Q: The target is a bacterial phosphoglycolate phosphatase.

Target sequence: MDEFTFGKIKAVIFDFDGTLAVLNIDFNAMREEVLELIRGFGVEERSITQRYLLEMIDQVYPIVRKKSPARASEFYRRAHQILQRFELEAARRGRLIPGVKRTLRSLRQRGMKVGIITRNCEEAVRKVFPAVDRFCDVFISRDGVRRVKPHPDHLSSAMKALDVSGEEAVMVGDHPIDIQAGKKVGMKTIGVLTGRTKREEFEGAGADYVLREASEIFELLEQPRQWDDENIGDVEI

Starting minibinder: GLTVDTAMSLVVQAPGSDEATIRKLADEVLAQAKSADEAIRILKEVRELLGPSTFRGKLATAVIREIERRQ

Computed backbone of the complex, before any changes:
């Protein structure tokens, strides 16, 4: 079993919701409203193969257009308005997880590049974390990329902006999507337990490590066995 | 002719936002429009429907600017 080695890591990329912040988006209610909208436009739920809402909207849009060409732009607008409404409502009560600012600052003080990516809209993130640009080297919301994680566009855009390869970066997130995304671009992946995902789900998705919270990455990065030739061996977790 | 629906479909389904894509979208929109003024008016409506700050709203803005540059 190969030990995880941080010696070549130059960047840490974090998801936002459930990783750096608590927003508690009412996902079930949001999903039900989108499905109700889809049904109202004459599309049967059984014809939908995408499980995530953004991808589902993109799947349904051309279906609506074929059936009701005059109404397709209304469907697209209303579907995205539902998402934004739930996201902005959650952001009003959202907060950073304690220690996040210190963790991000400490990583950068060590010479690590810090990225933040999210499926959430930019406005929601900035409402919770107005100073976000001061704590990372790149921030890419869903508004800054054509296709969000787990599609490789998202992390590839971050890697380009940070000038790092997949082998030089780690992806940290609270959802199996984050593990999938990191693996697709050759990154090491770290699951955090501050969202709804259980350790077993991260292990099943093939995460390289599971931490209780994002702040523990600083402790992992400081372990002597992982960083250079003078630190023989790597930590086992 | 060009409609909000047809213009929106072109923007939503575009493969990216590089200069070649922007020029191709401008060509396609202008080919269906009665005039550059009509094309710009319809794309501004598409931009508002998509949200000006979104990826696709920004693409609509870029296509508007390309058409304006050609005038």
């Amino acid at each position: 079993m190969d030990e995880f080695t941080f010696g070549k890591i130059k960047a840490v990329i974090f998801d936002f919701d459930g990783t750096l912040a608590v927003l508690n988006i009412d996902f079930n209610a949001m999903r039900e409203e989108v499905l109700e909208l889809i049904r109202g436009f004459g599309v049967e739920e059984r014809s939908i193969t995408q499980r995530y809402l953004l991808e589902m909207i993109d799947q349904v849009y051309p279906i609506v257009r074929k059936k009701s060409p005059a109404r397709a732009s209304e469907f697209y607008r209303r579907a995205h308005q539902i998402l934004q409404r739930f996201e902005l409502e959650a952001a009003r009560r959202g907060r950073l997880i304690p220690g996040v600012k210190r963790t991000l600052r400490s990583l950068r003080q060590r010479g690590m590049k810090v990225g933040i990516i999210t499926r959430n809209c930019e406005e929601a993130v900035r409402k919770v974390f107005p100073a976000v640009d001061r704590f990372c080297d790149v921030f890419i919301s869903r508004d800054g990329v054509r296709r969000v994680k787990p599609h490789p566009d998202h992390l590839s855009s971050a890697m380009k902006a940070l000038d790092v390869s997949g082998e030089e970066a780690v992806m940290v997130g609270d959802h199996p999507i984050d593990i999938q995304a990191g693996k697709k671009v050759g990154m090491k992946t770290i699951g955090v337990l501050t969202g709804r995902t259980k350790r077993e789900e991260f292990e099943g998705a093939g995460a390289d490590y599971v931490l209780r919270e994002a702040s523990e990455i600083f402790e992992l990065l400081e372990q002597p066995r992982q960083w250079d030739d003078e630190n023989i061996g790597d930590v086992e977790i | 002719g060009l409609t909000v629906d047809t213009a929106m479909s072109l923007v939503v389904q575009a493969p990216g936002s590089d200069e070649a894509t922007i020029r191709k979208l401008a060509d396609e929109v202008l080919a269906q429009a009665k005039s550059a003024d009509e094309a710009i008016r319809i794309l501004k409506e598409v931009r508002e429907l998509l949200g000006p700050s979104t990826f696709r709203g920004k693409l609509a803005t870029a296509v508007i600017r390309e058409i304006e540059r050609r005038q």

A: Every structure and outcome here is a computed prediction, with no binding measurements behind it.

Q: What does the first trial, Ala14→Gln in the binder, do?

A: The modelled interaction gets much weaker. This loop position makes a backbone hydrogen bond to the target's Arg146 with either side chain, so the contacts don't explain the drop. The starting design remains the current lead.

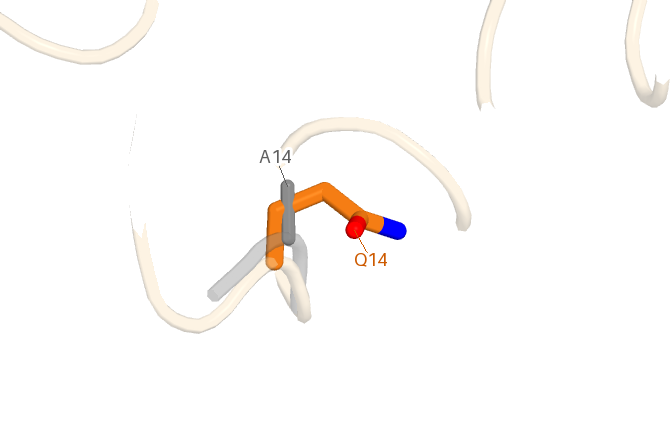
Ala14→Gln, with the old side chain gray and the new one orange; target residues, blue in close-ups, are too distant to appear here. Each close-up shows one of several predicted models, with close polar atoms joined by dashes; the text counts only contacts that most of the models share.

Q: What about Lys58→His, in the binder's fourth helix?

A: Predicted affinity decreases, and the swap is dropped. Lysine just grazes the target's Asp143, while histidine has no lasting contact, although binder Ser9 gains a hydrogen bond to target Arg65. A long, positive side chain probably suits this acidic neighbour better than a shorter, mostly neutral ring.

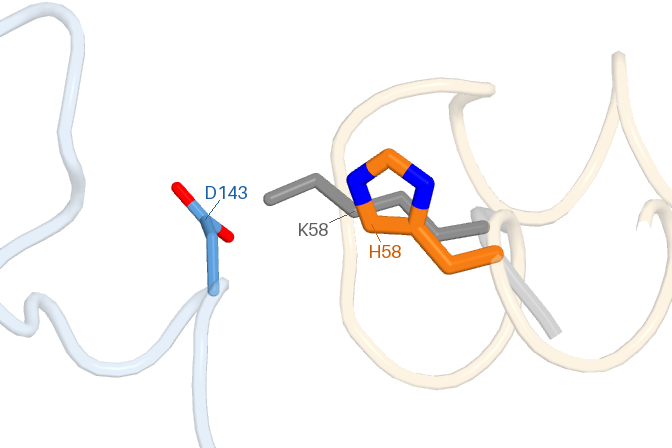
Lys58→His beside the target's Asp143.

Q: And Arg56→Ala, on the same helix?

A: It comes out ahead in the prediction and becomes the current lead. Arginine forms a salt bridge with the target's Asp58 and a hydrogen bond with its Tyr76, but also lies near its positive Arg146. Alanine makes no stable contact.

Meanwhile, binder Asp5 trades its salt bridge to target Arg65 for contact with Ala70 and a hydrogen bond to Ser73, and binder Gln13 settles against target Tyr61. Relief of charge repulsion, together with this adjustment of the first helix, may outweigh the lost bonds.

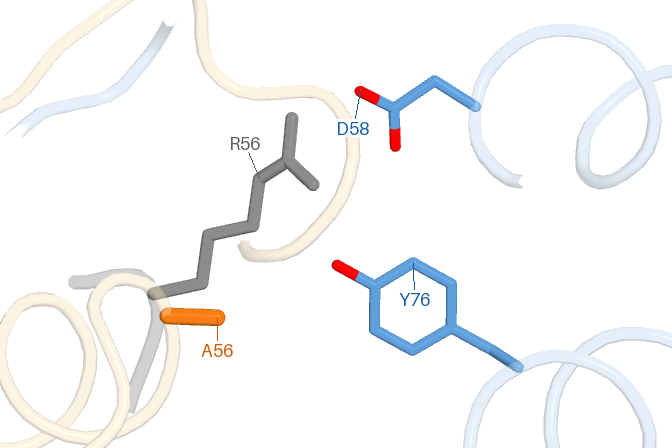
Arg56→Ala with the target's Asp58 and Tyr76.

Q: With Ala56 in place, how does Ser9→Asp fare?

A: Predicted affinity is about the same, so serine stays. On the binder's first helix, serine only brushes the target's Tyr61 and Arg65. Aspartate hydrogen-bonds to the tyrosine and lies against the arginine in a salt bridge, while binder Leu49 gains contact with target Arg77. The cost of stripping water from the charge may cancel what these contacts offer.

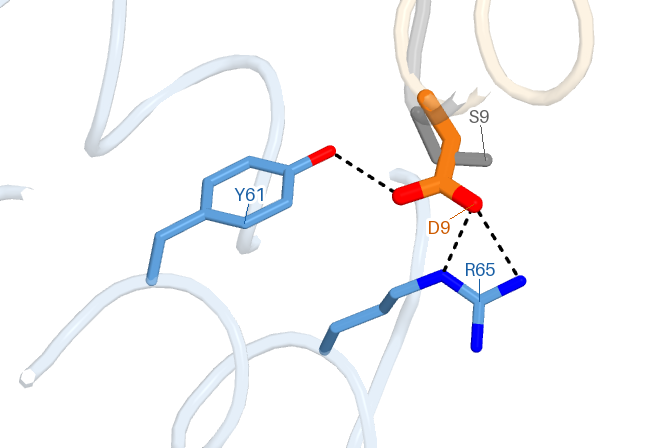
Ser9→Asp next to Tyr61 and Arg65 of the target.

Q: What happens with Thr54→Lys, in the loop before the binder's fourth helix?

A: It is predicted to diminish binding and is not kept. Threonine has only marginal contact with the target's Asp143, whereas lysine forms a salt bridge to it and a hydrogen bond to target Gln84. Binder Ser9 also gains a hydrogen bond to target Tyr61. However, binder Phe55 comes away from Asp143, and binder Lys58 loses a salt bridge to target Glu122. The new bonds seem to displace more useful contacts.

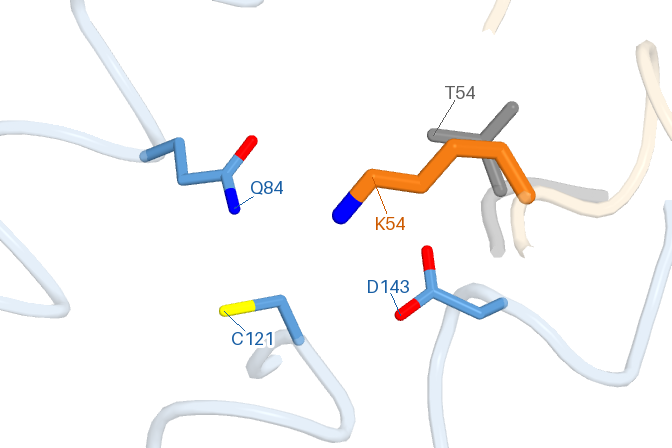
Thr54→Lys among the target's Gln84, Cys121 and Asp143.

Q: How about Pro15→Ile, in the loop after the binder's first helix?

A: That trial comes out behind in the prediction. The backbone hydrogen bond to target Arg147 disappears, and isoleucine merely skims the target's Tyr76 and Arg146. New polar contacts form, including a salt bridge from binder Asp18 to Arg147, but binder Gln13 leaves target Tyr61 and binder Lys58 leaves target Glu122. Proline stays, and its rigidity may be what holds this loop in a useful shape.

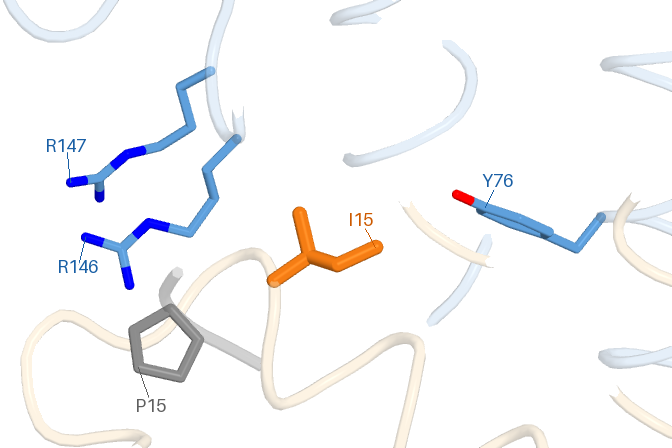
Pro15→Ile with target residues Tyr76, Arg146 and Arg147.

Q: What does Leu50→Phe do in the binder's third helix?

A: Predicted affinity decreases sharply, so leucine is retained. Both side chains rest against the target's Tyr76. With phenylalanine, though, binder Asp5 loses contact with target Pro69, and the hydrogen bond between the backbones of binder Phe55 and target Asp143 breaks. The bulkier ring may push the binder out of its fit.

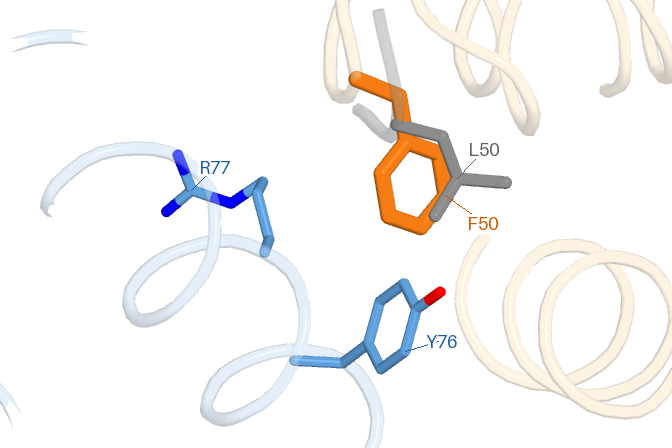
Leu50→Phe near the target's Tyr76 and Arg77.

Q: And Val12→Glu, in the binder's first helix?

A: The modelled interaction gets far weaker, and the current lead stands. Valine nestles against the target's Tyr61 and Tyr76. Glutamate keeps contact with Tyr61, hydrogen-bonds to it and has a backbone hydrogen bond to target Arg146, but loses Tyr76. The whole binder shifts, picking up contacts elsewhere while its Asp5 separates from the target's Pro69, Ala70 and Ser73. A charge appears poorly suited to this aromatic patch.

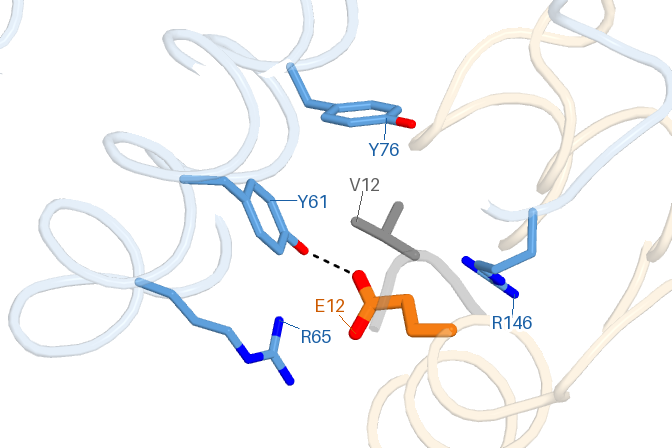
Val12→Glu amid the target's Tyr61, Arg65, Tyr76 and Arg146.

Q: What about Met8→Phe, one turn earlier on that helix?

A: This swap is predicted to boost binding and joins Ala56 in the current lead. Methionine touches the target's Ser73 and Tyr76, and phenylalanine keeps both while also reaching Tyr61. A broad, rigid ring plausibly fills the space by the tyrosines better than a flexible chain. Elsewhere, binder Lys58 exchanges its salt bridge with target Glu122 for a hydrogen bond to the backbone of target Asp143.

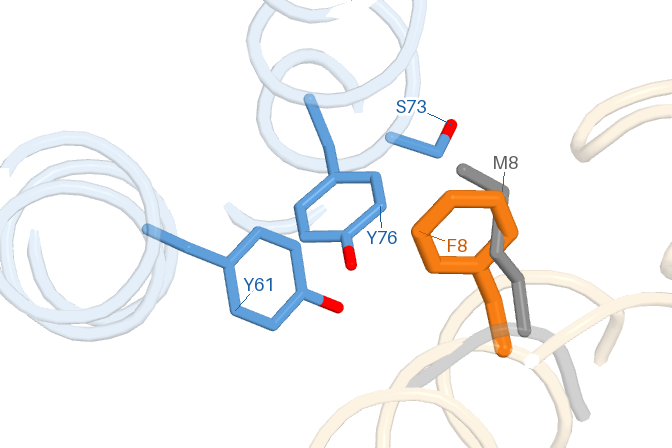
Met8→Phe with Tyr61, Ser73 and Tyr76 of the target.

Q: How does Ser9→Glu do beside that phenylalanine?

A: Predicted affinity decreases, so serine stays. In the current lead, serine lies against the target's Arg65 and hydrogen-bonds to it. Glutamate replaces that bond with a salt bridge, and binder Leu49 gains contact with target Arg77. Since aspartate brings no benefit in the earlier trial either, a charge here may not repay its loss of water, and glutamate has a longer chain to immobilize as well.

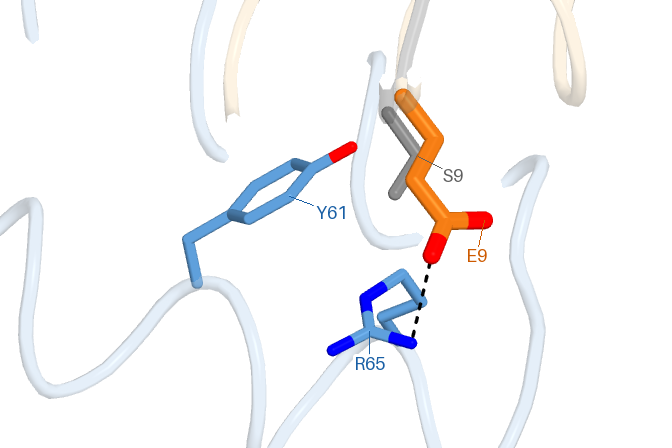
Ser9→Glu alongside the target's Tyr61 and Arg65.

Q: What comes of Thr6→Asp, near the start of the same helix?

A: The modelled interaction gets stronger, and the swap is carried forward. Threonine hardly reaches the target's Arg65, while aspartate forms a salt bridge with it, and the other contacts hold. This position probably lets an acid meet the arginine without disturbing binder Ser9.

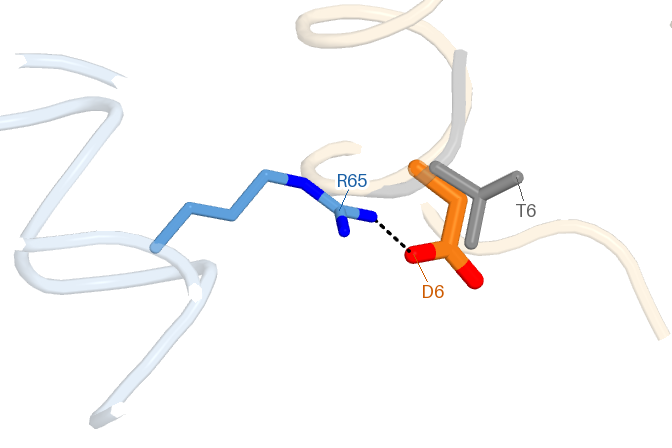
Thr6→Asp and the target's Arg65.

Q: The current lead now has Asp6, Phe8 and Ala56. What does Val12→Tyr do to it?

A: It comes out far behind in the prediction and is discarded. Tyrosine still contacts the target's Tyr61 and Tyr76 and adds a hydrogen bond to its Asp58, but valine's backbone hydrogen bond to target Arg146 is gone. The binder's Phe55 and Lys58 also lose their hold on target Asp143. The ring may be too large to fit without prying apart neighbouring contacts.

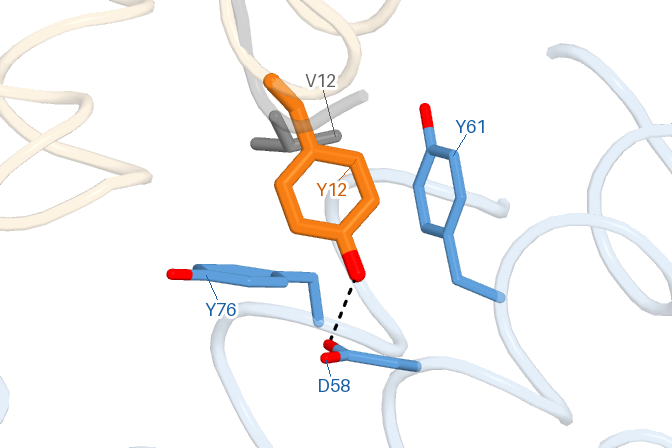
Val12→Tyr with the target's Asp58, Tyr61 and Tyr76.

Q: And Val12→Asp?

A: It is predicted to diminish binding greatly, so valine remains. Where valine sits against the target's tyrosines, the aspartate variant cannot be placed reliably, which leaves its contacts unknown. Aspartate is close to valine in size, so together with glutamate and tyrosine it suggests that this position needs to be both compact and nonpolar.

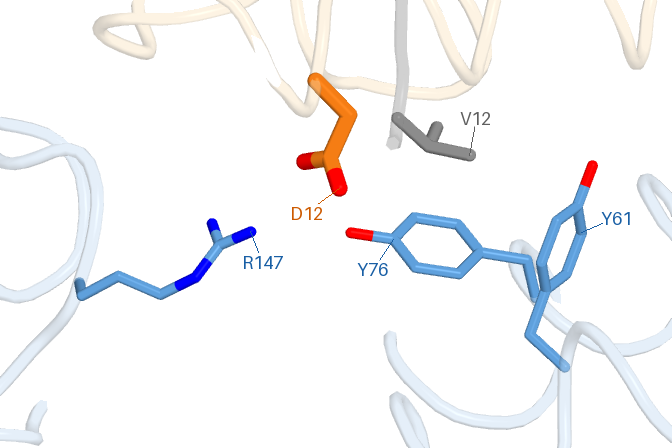
Val12→Asp shown with target residues Tyr61, Tyr76 and Arg147.

Q: What about the binder's next residue, with Gln13→Phe?

A: The modelled interaction gets weaker, and glutamine is kept. Glutamine leans on the target's Tyr61, and phenylalanine touches both that residue and target Asp58. Binder Phe55 gains contact with target Gly144, but binder Val12 loses Tyr61. The new ring may be competing with valine for the same tyrosine.

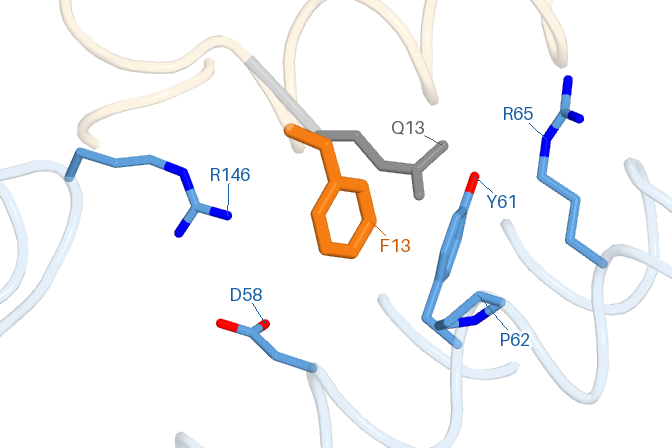
Gln13→Phe among the target's Asp58, Tyr61, Pro62, Arg65 and Arg146.

Q: How does Ser53→Gln fare, in the loop before the binder's fourth helix?

A: The prediction is essentially level, leaving the current lead as it is. Either residue makes only glancing contact with the target's Asp143, so the longer polar chain seems to find nothing useful to bond with.

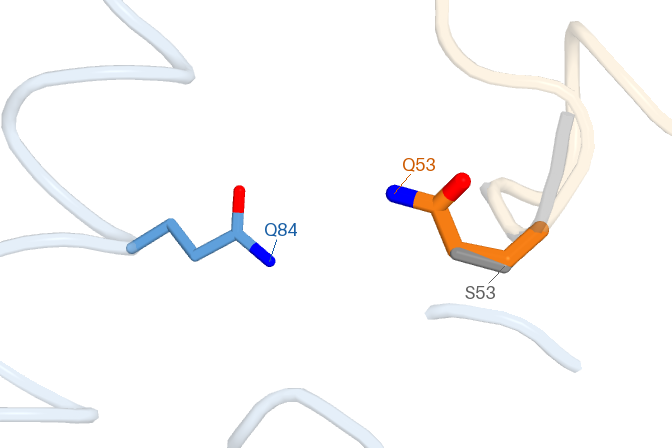
Ser53→Gln near the target's Gln84.

Q: Back on the binder's first helix, what does Phe8→Leu do?

A: Predicted affinity decreases, and the swap is set aside. Leucine keeps phenylalanine's contacts with the target's Tyr61 and Ser73 but no longer reaches Tyr76. Being hydrophobic is apparently not enough, and the side chain may need to span both tyrosines.

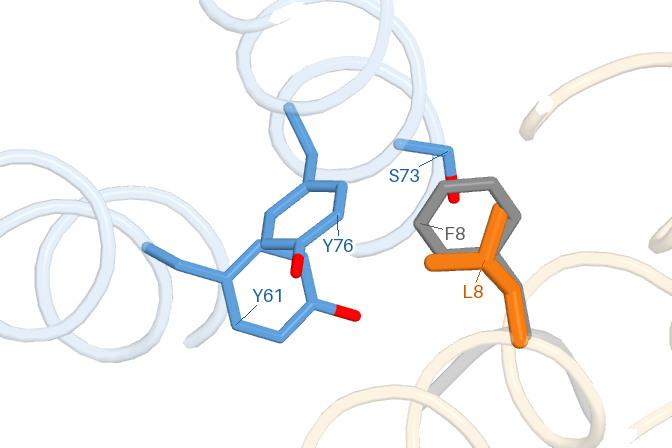
Phe8→Leu beside the target's Tyr61, Ser73 and Tyr76.

Q: And Phe8→His?

A: It comes out behind in the prediction, so phenylalanine stays. Histidine touches the same target residues, Tyr61, Ser73 and Tyr76, and adds a hydrogen bond to Tyr61, while binder Lys58 loses its bond to the backbone of target Asp143. A smaller, polar ring probably gains less from burial against the tyrosines.

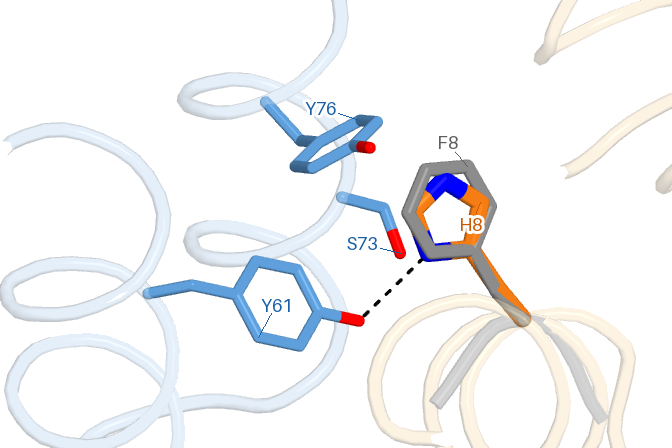
Phe8→His with target residues Tyr61, Ser73 and Tyr76.

Q: What happens with Ser53→Ala in the binder?

A: Predicted affinity hardly moves, and serine is retained. Alanine, like serine, only brushes the target's Asp143. With glutamine also neutral, the side chain at this loop position seems to matter little.

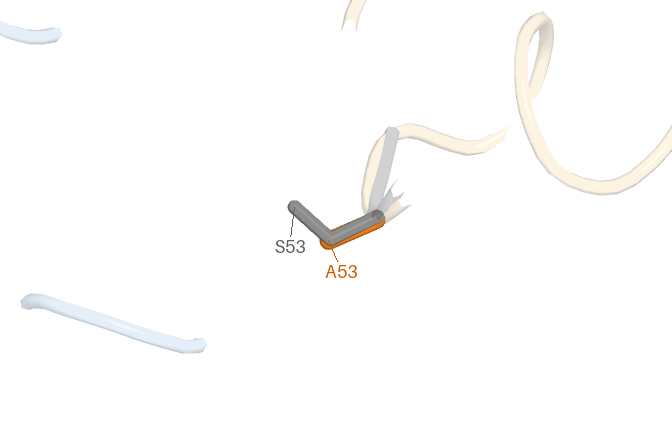
Ser53→Ala, with no target residue near enough to be drawn.

Q: Which design is best overall?

A: The one carrying Thr6→Asp, Met8→Phe and Arg56→Ala. It comes out far ahead of the starting design in the prediction, and its interface is modelled with confidence.

Its sequence is: GLTVDDAFSLVVQAPGSDEATIRKLADEVLAQAKSADEAIRILKEVRELLGPSTFAGKLATAVIREIERRQ

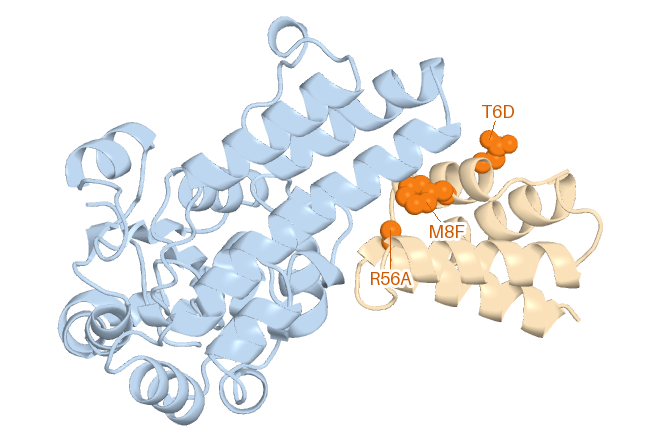
The final complex, with the target pale blue, the binder pale orange and the side chains that differ from the start as orange spheres.

Q: So what does this target want from a binder?

A: The predictions favor closely fitted nonpolar side chains on the target's Tyr61 and Tyr76. On the binder, that means phenylalanine at position 8 and a compact valine at 12, each touching both rings, with leucine at 50 against Tyr76 and glutamine at 13 against Tyr61.

Around that core, they favor aspartate at binder position 6 and serine at 9 for the target's Arg65. Binder Phe55 rests on the target's Asp143, Val145 and Arg146, though no swap tests it. Lysine is preferred to histidine at binder position 58, and alanine to arginine at 56, near the target's positive Arg146.

The predictions argue against charge or bulk at binder position 12, phenylalanine at 13 or 50, lysine at 54, and the swaps tried at loop residues Ala14 and Pro15. They favor an added salt bridge when it leaves the surrounding contacts intact, and even then the benefit depends on where it sits.